Interviewer: The target is a group 2 family glycosyl transferase from Desulfovibrionaceae.

Target sequence: MNQPFLSVVIATFNVAEVLRECLHSLASQTFRDFEVVIQDGASTDGTLAVAQEAAGRLPRLSLASVADSGIYDAWNRALPRVTGDWVLFLGSDDTLAGPDVLAQCARRLADLPPQVLYACGDALEVYPDGSSRAVTCTAEGATRRMADHIPFCHSSLWHRACLFEARHFDATLRIAADYDLICRTWPHDGVGHTLGITVTHMGVGGVSSSPAHRLRTQWELVRVAARHGHGAFSRRRLVPLCKAVGLWVLCRLAGRRASVMLDRLRVMRGLPPCWTTADPARVGGRDSARGDA

Starting minibinder: MDDKDLRYIVDFSNGGRKEFDSAEDLVLYLRNFAKESDSSDPQLEKTFLQILNADKDPPAFIFIIGGLTVTVKIEKKE

This is the structural model for those sequences.
Amino acid sequence: MNQPFLSVVIATFNVAEVLRECLHSLASQTFRDFEVVIQDGASTDGTLAVAQEAAGRLPRLSLASVADSGIYDAWNRALPRVTGDWVLFLGSDDTLAGPDVLAQCARRLADLPPQVLYACGDALEVYPDGSSRAVTCTAEGATRRMADHIPFCHSSLWHRACLFEARHFDATLRIAADYDLICRTWPHDGVGHTLGITVTHMGVGGVSSSPAHRLRTQWELVRVAARHGHGAFSRRRLVPLCKAVGLWVLCRLAGRRASVMLDRLRVMRGLPPCWTTADPARVGGRDSARGDA
Amino acid sequence: MDDKDLRYIVDFSNGGRKEFDSAEDLVLYLRNFAKESDSSDPQLEKTFLQILNADKDPPAFIFIIGGLTVTVKIEKKE
């Protein structure tokens, strides 16, 4: 059988500018027993042409293009075409960290017992100013951390494909459906695997810092916390939600300049900006470019 | 209703082009092409099933058979 060992799923929508580098990082992999599954949201820029151009350099590619309602809808539409044993959801603006990454992942994944449903890798977040931040993820203690936030960088998280035989992402969530899925499926004994390698370099964009996006993020975290018994009305959930509501109201009354001014005051006091940047509370940034655009 | 008012176009990276009046004829052709190219695999079959079940909205499918990039487009006739 020519069934691949690994599947890399990529959702695309008007990402021609960044997709070429993403697909190049896949095409240059020394390990070749993988497939690429692209779900495009009916892009009107050159996204399809970029994918077609890269297709001959990939060991296997399947792309379908149809209008969708966001990244998780796109991932759900891609899942029926997945044939690998392990699935990675790679952002269209992400790259694999180097040419041997899939080989290293495959070696570590191959001997995992069937009850291990998740294997987490590390990531490097790359910001627009050229700075970067290492994100280290471990399976140990993930059950405890899951009450607070997604415990992994999702772009570096391998999912055993059997997770999706009867399950899909909740596409009514625009931001936290990945966290929701992990909460639904994480084994009660907390067994996962730590890869100990950097899998992805993640591009971190500014769209995720909008007041509307921050409000949606906190609302979705409350919804997920309520669904899974993680203290939806705790201080941990309500304080960030109230802050996001306050920022949203302020920006509706005074415009985007209010968030810039607040971050200027924070920087002047020696604090990192938090009103105009990506949500710093999330590990591994999960923003869908479709969700807030 | 998708009652035969669609056409199905296959473009190959080597310049070949074929048109069909139904998804069934297109998929049968591509299954035979994959078999003759010794390139059959589960991803292709799953992709073919999606083509067979496509609504009138999907503008394209792109995949690989026998080292060739294949593009399928679904368009309204005329």
């Amino acid at each position: 059988m020519n069934q691949p060992f690994l599947s890399v799923v990529i959702a695309t929508f008007n990402v021609a500018e960044v997709l070429r580098e993403c697909l190049h990082s896949l095409a240059s992999q020394t390990f070749r027993d993988f497939e690429v599954v692209i779900q495009d949201g009916a892009s009107t820029d050159g996204t399809l042409a970029v994918a077609q151009e890269a297709a001959g350099r990939l060991p296997r590619l399947s792309l379908a293009s149809v209008a969708d309602s966001g990244i998780y809808d796109a991932w759900n539409r891609a899942l029926p075409r997945v044939t690998g044993d392990w699935v990675l959801f790679l952002g269209s603006d992400d790259t694999l960290a180097g040419p041997d990454v899939l080989a290293q992942c495959a070696r570590r994944l191959a001997d995992l017992p069937p009850q291990v449903l998740y294997a987490c890798g590390d990531a490097l977040e790359v910001y627009p100013d050229g700075s970067s931040r290492a994100v280290t993820c471990t399976a140990e203690g993930a059950t405890r951390r899951m009450a607070d936030h997604i415990p992994f960088c999702h772009s570096s998280l391998w999912h055993r494909a059997c997770l999706f035989e009867a399950r899909h992402f909740d596409a009514t969530l625009r931001i936290a459906a990945d966290y929701d899925l992990i909460c639904r499926t994480w084994p009660h004994d907390g067994v996962g695997h730590t890869l100990g390698i950097t899998v992805t370099h993640m591009g971190v964009g500014g769209v995720s810092s909008s007041p509307a996006h921050r409000l949606r993020t906190q609302w979705e975290l409350v919804r997920v916390a309520a669904r899974h018994g993680h203290g939806a009305f705790s201080r941990r959930r309500l304080v960030p939600l109230c802050k996001a509501v306050g920022l949203w109201v302020l920006c509706r009354l005074a415009g985007r300049r209010a968030s810039v001014m607040l971050d200027r005051l924070r920087v002047m006091r020696g604090l990192p900006p938090c009103w105009t940047t990506a949500d710093p509370a999330r590990v591994g940034g999960r923003d869908s470019a479709r969700g807030d655009a | 209703m998708d009652d035969k008012d669609l056409r199905y176009i296959v473009d190959f990276s080597n310049g070949g082009r074929k048109e069909f009046d139904s998804a069934e004829d297109l998929v049968l052709y591509l299954r035979n092409f994959a078999k003759e190219s010794d390139s059959s695999d589960p991803q292709l079959e799953k992709t073919f099933l999606q083509i067979l079940n496509a609504d009138k909205d999907p503008p394209a499918f792109i995949f690989i058979i026998g080292g060739l990039t294949v593009t399928v487009k679904i368009e309204k006739k005329e």

Designer: All structures and outcomes here are computed predictions, and none is a measurement.

Interviewer: The first trial is Q43K. The binder's Gln43, in helix 2, hydrogen-bonds to the target's Glu35 and packs against it and Ser62. What happens with lysine?

Designer: It is expected to hurt badly, and the binder has no reliable placement. A positive charge might seem to suit Glu35, but glutamine's amide both donates and accepts hydrogen bonds, which may matter more. The starting design remains the parent.

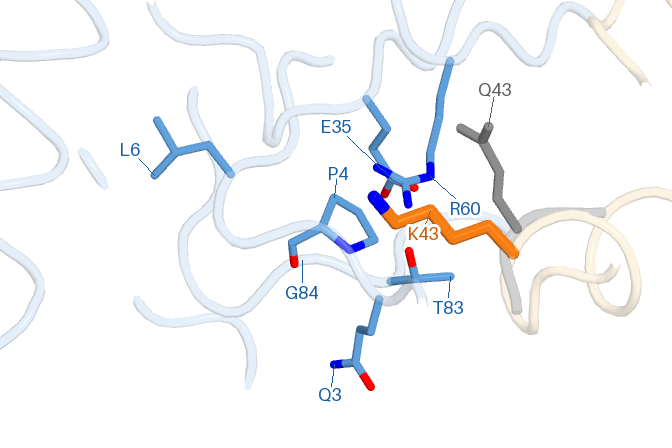
Q43K laid onto the parent's pose near target Glu35, Arg60 and Thr83, with the old side chain gray, the new one orange and target residues blue. In every panel, a dashed line is a polar contact in that particular model; some don't hold up in repeat predictions, and the text doesn't count them.

Interviewer: What about K46E/I62V? Binder Lys46, in helix 2, rests against target Arg81 and Thr83 and hydrogen-bonds to Val82's backbone. Binder Ile62, in strand 3, touches target Gln52 and Leu63, pairing backbones with the latter.

Designer: The predicted effect is strongly negative, with no dependable pose. Glutamate cannot donate to a backbone carbonyl, and valine fills less space, so either could be responsible.

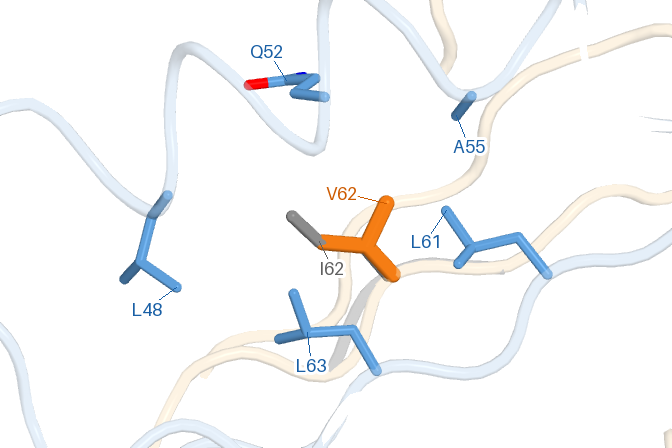
I62V laid onto the parent's pose beside target Gln52 and Leu63.

Interviewer: And Q50M/I64M? Binder Gln50, in helix 2, hydrogen-bonds to target Arg81 and Arg77's backbone, while binder Ile64, in strand 3, lies against target Ala55 and Arg60.

Designer: This pair is predicted to be very damaging and leaves the pose uncertain. Methionine lacks glutamine's amide and isoleucine's strand-favoring branch, but the two effects cannot be separated.

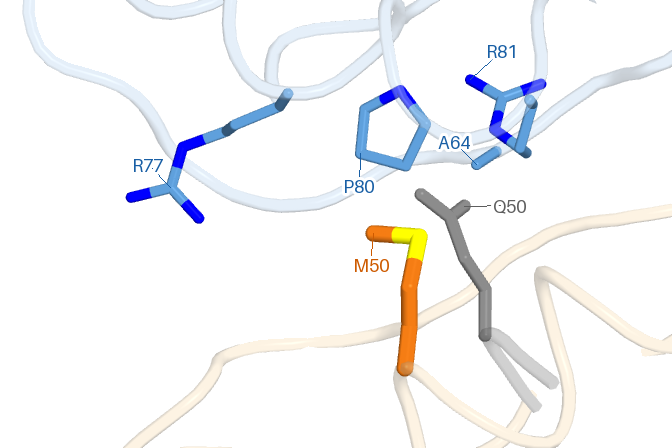
Q50M with target Ala64, Arg77, Pro80 and Arg81.

Interviewer: Next is D57E/F61L. The binder's loop residue Asp57 grazes target Val66, and its Phe61, in strand 3, packs against target Ala64.

Designer: That is expected to hurt greatly, and no trustworthy complex emerges. Since Asp57 is peripheral, I suspect the loss of the aromatic ring, though this trial alone cannot show it.

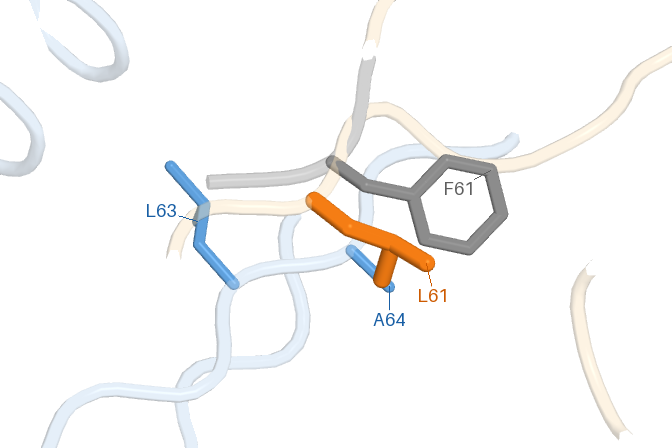
F61L beside target Leu63 and Ala64.

Interviewer: How does Q50R/A60I fare? Binder Gln50 has its bonds to target Arg77 and Arg81, and binder Ala60, in strand 3, pairs backbones with target Ser65.

Designer: The predicted effect is sharply negative, with the binding position unresolved. Another arginine beside the target's two could be repelled, or isoleucine could crowd the paired strands.

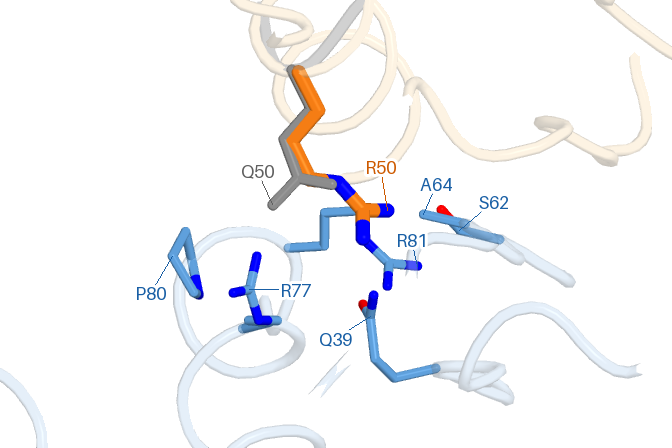
Q50R laid onto the parent's pose near target Gln39, Arg77 and Arg81.

Interviewer: Consider D41K/T47N. Binder Asp41, in a loop, forms a salt bridge with target Arg60. Binder Thr47, in helix 2, hydrogen-bonds to target Ser62.

Designer: Together they are predicted to be highly damaging, and no convincing pose remains. Lysine plausibly turns attraction to Arg60 into repulsion, and asparagine may also fit Ser62 less well.

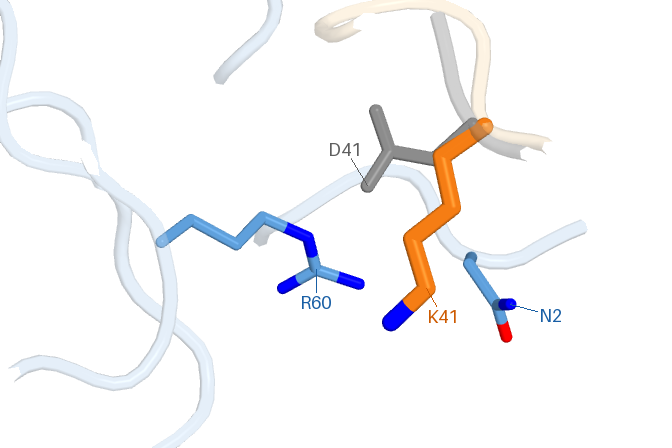
D41K laid onto the parent's pose near target Asn2 and Arg60.

Interviewer: What of K46M/I62T? Binder Lys46 meets the target from Arg81 to Thr83, and binder Ile62 sits against target Gln52 and Leu63.

Designer: It is expected to hurt severely, again without a settled pose. As with K46E/I62V, one position loses a hydrogen-bond donor and the other loses hydrophobic bulk, so the cause stays ambiguous.

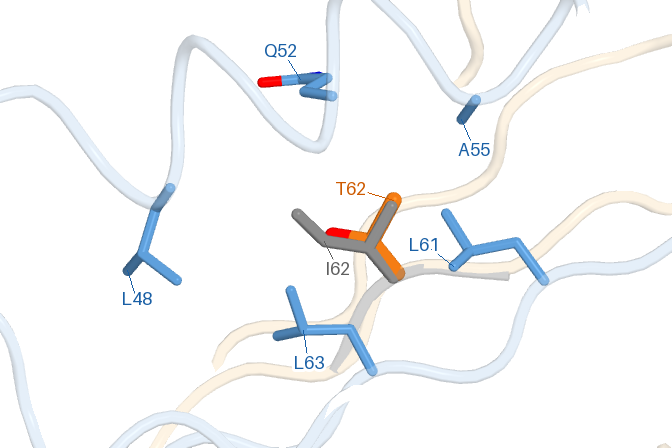
I62T laid onto the parent's pose near target Leu48, Gln52 and Leu63.

Interviewer: Then T69I. Binder Thr69, in strand 4, packs against Ala55 on a target helix.

Designer: This change is expected to help, and it enters the parent. Isoleucine touches the same Ala55. It keeps the branching that suits a strand, and its nonpolar surface probably matches alanine's methyl group better than a hydroxyl does.

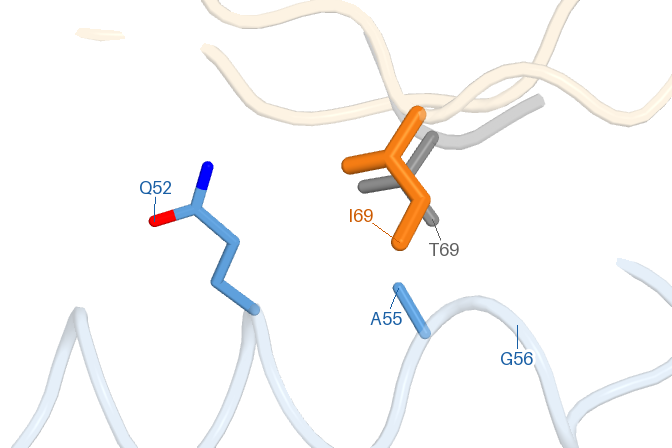
T69I beside target Gln52, Ala55 and Gly56.

Interviewer: What does K46R/A60T/F61Y do? In this parent, binder Lys46 rests against target Arg81 and Thr83, binder Ala60 pairs with target Ser65, and binder Phe61 touches target Ala64.

Designer: The predicted effect is positive, and all three carry forward. Binder Arg46 keeps the packing and hydrogen-bonds to the backbones of target Pro80 and Val82, while the other two positions keep their contacts. Binder Gln43 also gains bonds to the backbones of target Val36 and Leu61. Arginine's ability to reach several carbonyls is a plausible explanation, but no change is isolated.

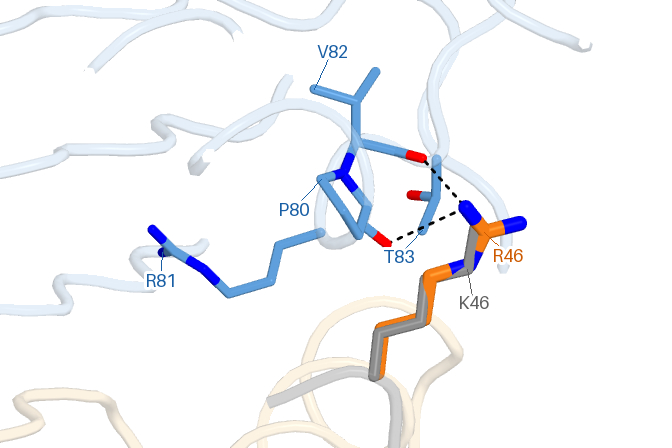
K46R with target Pro80, Arg81, Val82 and Thr83.

Interviewer: And Q43N? Binder Gln43 now hydrogen-bonds to target Glu35 and the Val36 and Leu61 backbones, and packs against Glu35 and Ser62.

Designer: Shortening it is expected to hurt, so glutamine stays. Asparagine still bonds to Glu35 and finds target Arg81's backbone, but loses the packing and the bonds to Val36 and Leu61. The site seems to need glutamine's reach as well as its amide.

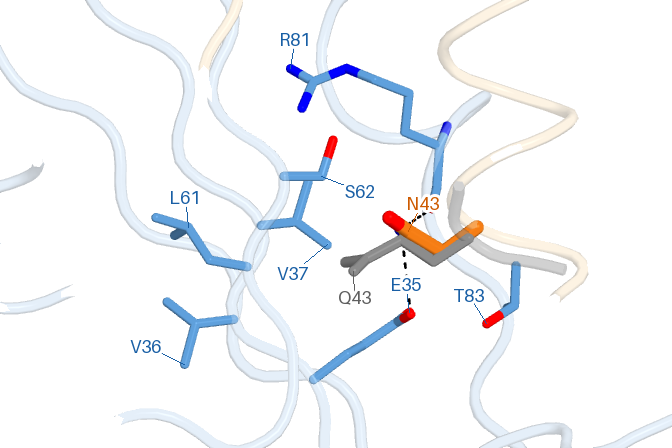
Q43N among target Glu35, Val36, Leu61, Ser62 and Arg81.

Interviewer: What about R46M/I69A? Binder Arg46 bonds to the backbones of target Pro80 and Val82, and binder Ile69 covers target Ala55.

Designer: The pair is predicted to be very damaging. Methionine only brushes Pro80, and alanine hardly reaches target Gln52 and Ala55. Binder Gln43 and Gln50 also lose their bonds to the backbones of target Val36 and Arg77, respectively. Loosening two separate patches probably unsettles the wider interface.

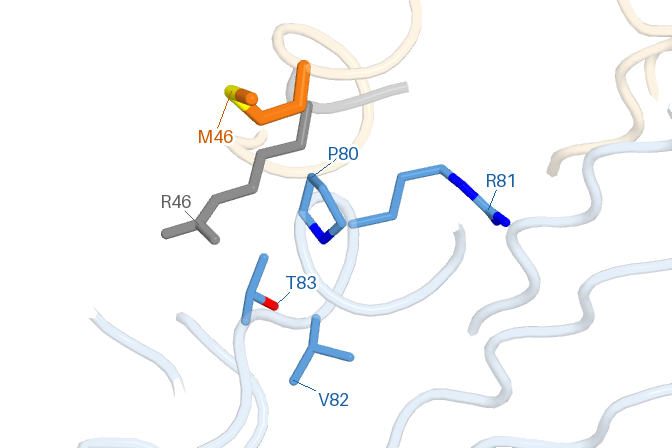
R46M near target Pro80, Arg81, Val82 and Thr83.

Interviewer: Now D57E alone, where binder Asp57 just skims target Val66.

Designer: It is predicted to be tolerated, with essentially no difference, and the parent keeps aspartate. Glutamate packs against Val66, and binder Arg46 adds packing on target Pro80, without evident benefit. This points toward F61L as the trouble in the earlier pair, although the parent has since changed.

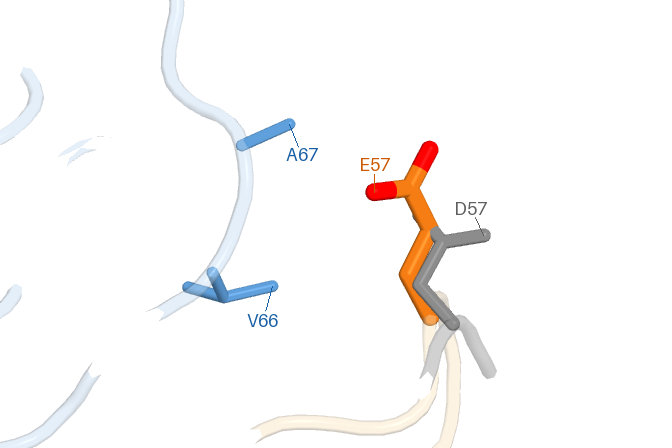
D57E beside target Val66 and Ala67.

Interviewer: How about T47Q/Y61F? Binder Thr47 hydrogen-bonds to target Ser62 and touches Arg81, while binder Tyr61 lies against target Ala64.

Designer: The predicted effect is strongly negative. Glutamine still bonds to Ser62 but loses Arg81, and phenylalanine keeps Ala64. Binder Pro42 leaves target Thr83, and binder Gln43 loses its bonds to the target backbone. The longer residue at 47 may displace the helix, though the missing tyrosine hydroxyl could contribute.

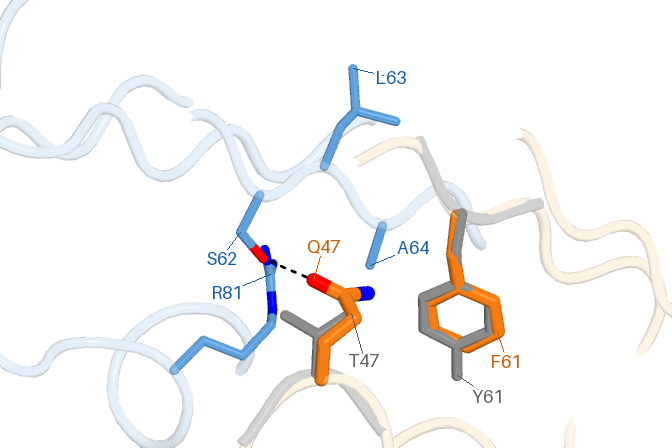
T47Q/Y61F with target Ser62, Leu63, Ala64 and Arg81.

Interviewer: Take P42Y/Q43R. Binder Pro42, in helix 2, contacts target Gln3 and Thr83, and binder Gln43 has its network around target Glu35.

Designer: These are expected to hurt badly, and the binder cannot be placed with confidence. Arginine may disrupt that network as lysine apparently does, and tyrosine may be too bulky next door.

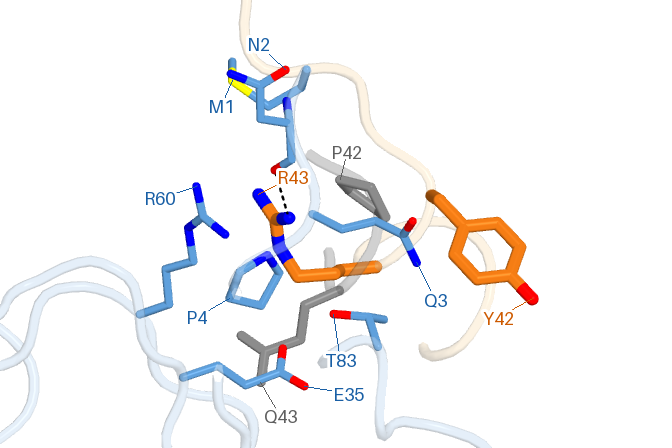
P42Y/Q43R near target Asn2, Gln3, Glu35, Arg60 and Thr83.

Interviewer: And Q43K/T47V? Binder Gln43 bonds to target Glu35, Val36 and Leu61, and binder Thr47 to target Ser62.

Designer: The combination is predicted to be severely damaging, with no reliable pose. Q43K alone has a similar effect on the starting design and may suffice here. Valine also lacks the hydroxyl that bonds to Ser62.

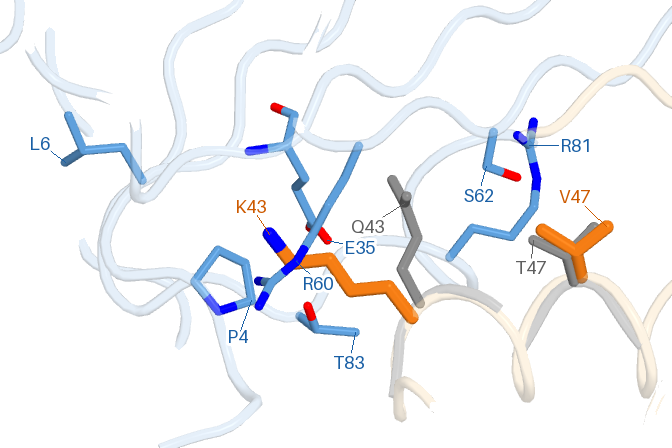
Q43K/T47V laid onto the parent's pose near target Glu35, Arg60, Ser62 and Arg81.

Interviewer: What happens with P42A/Q50Y? Binder Pro42 touches target Gln3 and Thr83, and binder Gln50 bonds to target Arg81 and Arg77's backbone.

Designer: This is predicted to be advantageous, and both changes join the parent. Alanine keeps the packing and adds a backbone hydrogen bond with target Asn2, perhaps because it has the backbone NH that proline lacks. Tyrosine gives up the Arg81 bond, keeps the Arg77 bond, and spreads across target Ala64, Arg77, Pro80 and Arg81. A broad ring with a polar tip may suit this patch better than methionine or arginine, though either change could supply the gain.

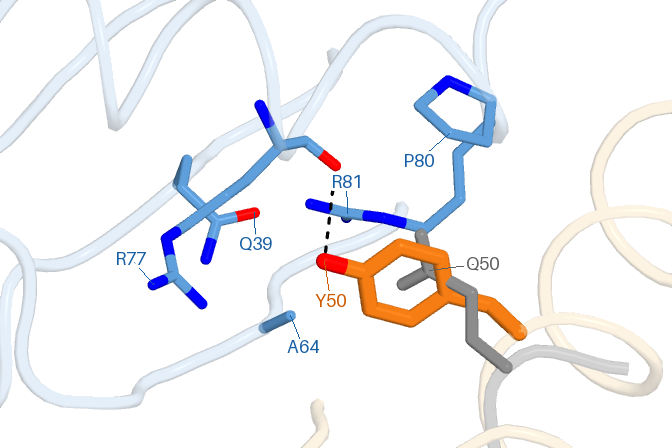
Q50Y among target Gln39, Ala64, Arg77, Pro80 and Arg81.

Interviewer: What about P59A/I64K, both in strand 3? Binder Pro59 lightly touches target Ser65 and Val66, and binder Ile64 now packs against target Ala55 and Leu61.

Designer: They are expected to help, and both are kept. Alanine only grazes Ser65, while lysine hydrogen-bonds to the backbones of target Ala55 and Leu58. Binder Tyr50 gains a bond to target Gln39, and binder Thr60 packs against target Leu48. Lysine may satisfy exposed carbonyls at the end of the target helix, which methionine could not, and removing proline may relax the strand.

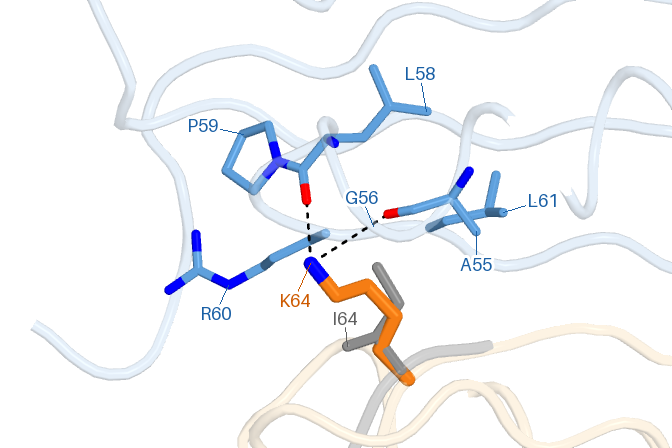
I64K near target Ala55, Gly56, Leu58 and Leu61.

Interviewer: Which design comes out best overall?

Designer: That last one, carrying P42A/K46R/Q50Y/P59A/A60T/F61Y/I64K/T69I. It is predicted to be far better than the start, with a confidently modelled interface.

Final sequence: MDDKDLRYIVDFSNGGRKEFDSAEDLVLYLRNFAKESDSSDAQLERTFLYILNADKDPATYIFKIGGLIVTVKIEKKE

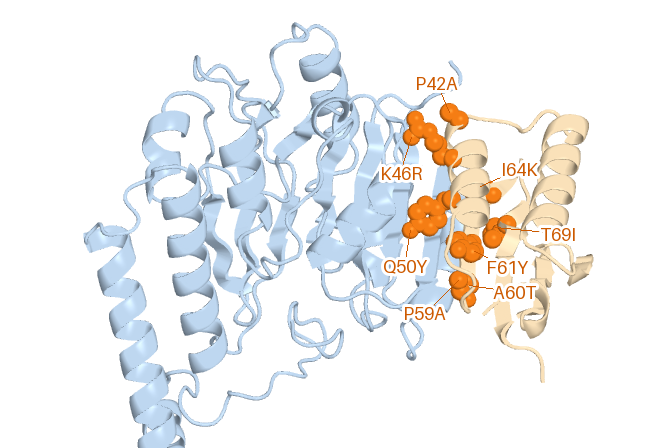
The whole final complex, with the target pale blue, the binder pale orange and side chains that differ from the start as orange spheres.

Interviewer: So what does this target want from a binder?

Designer: The predictions favor a helix and a strand working together. On the binder's helix, Gln43 has the clearest support, with an amide long enough to reach target Glu35 and the nearby backbone. Around it, they favor a small residue at 42, arginine at 46 for the backbone of target Pro80 and Val82, threonine at 47 for target Ser62, and tyrosine at 50 across target Arg77 to Arg81. Just before the helix, binder Asp41 complements target Arg60.

On the strand, binder Thr60 and Ile62 pair backbones with target Ser65 and Leu63. The favored design has an aromatic ring at 61 over target Ala64 and lysine at 64 for the backbone of target Ala55 and Leu58. Beside them, a branched hydrophobic residue at 69 covers Ala55, and binder Thr71 bonds to target Gln52.

The predictions argue against shortening binder position 43 or making it positive. They also disfavor reversing the charge at 41, removing the donor at 46, replacing Thr47, and shrinking 62 or 69 or losing the ring at 61, though those warnings are less certain because they rest on combined changes.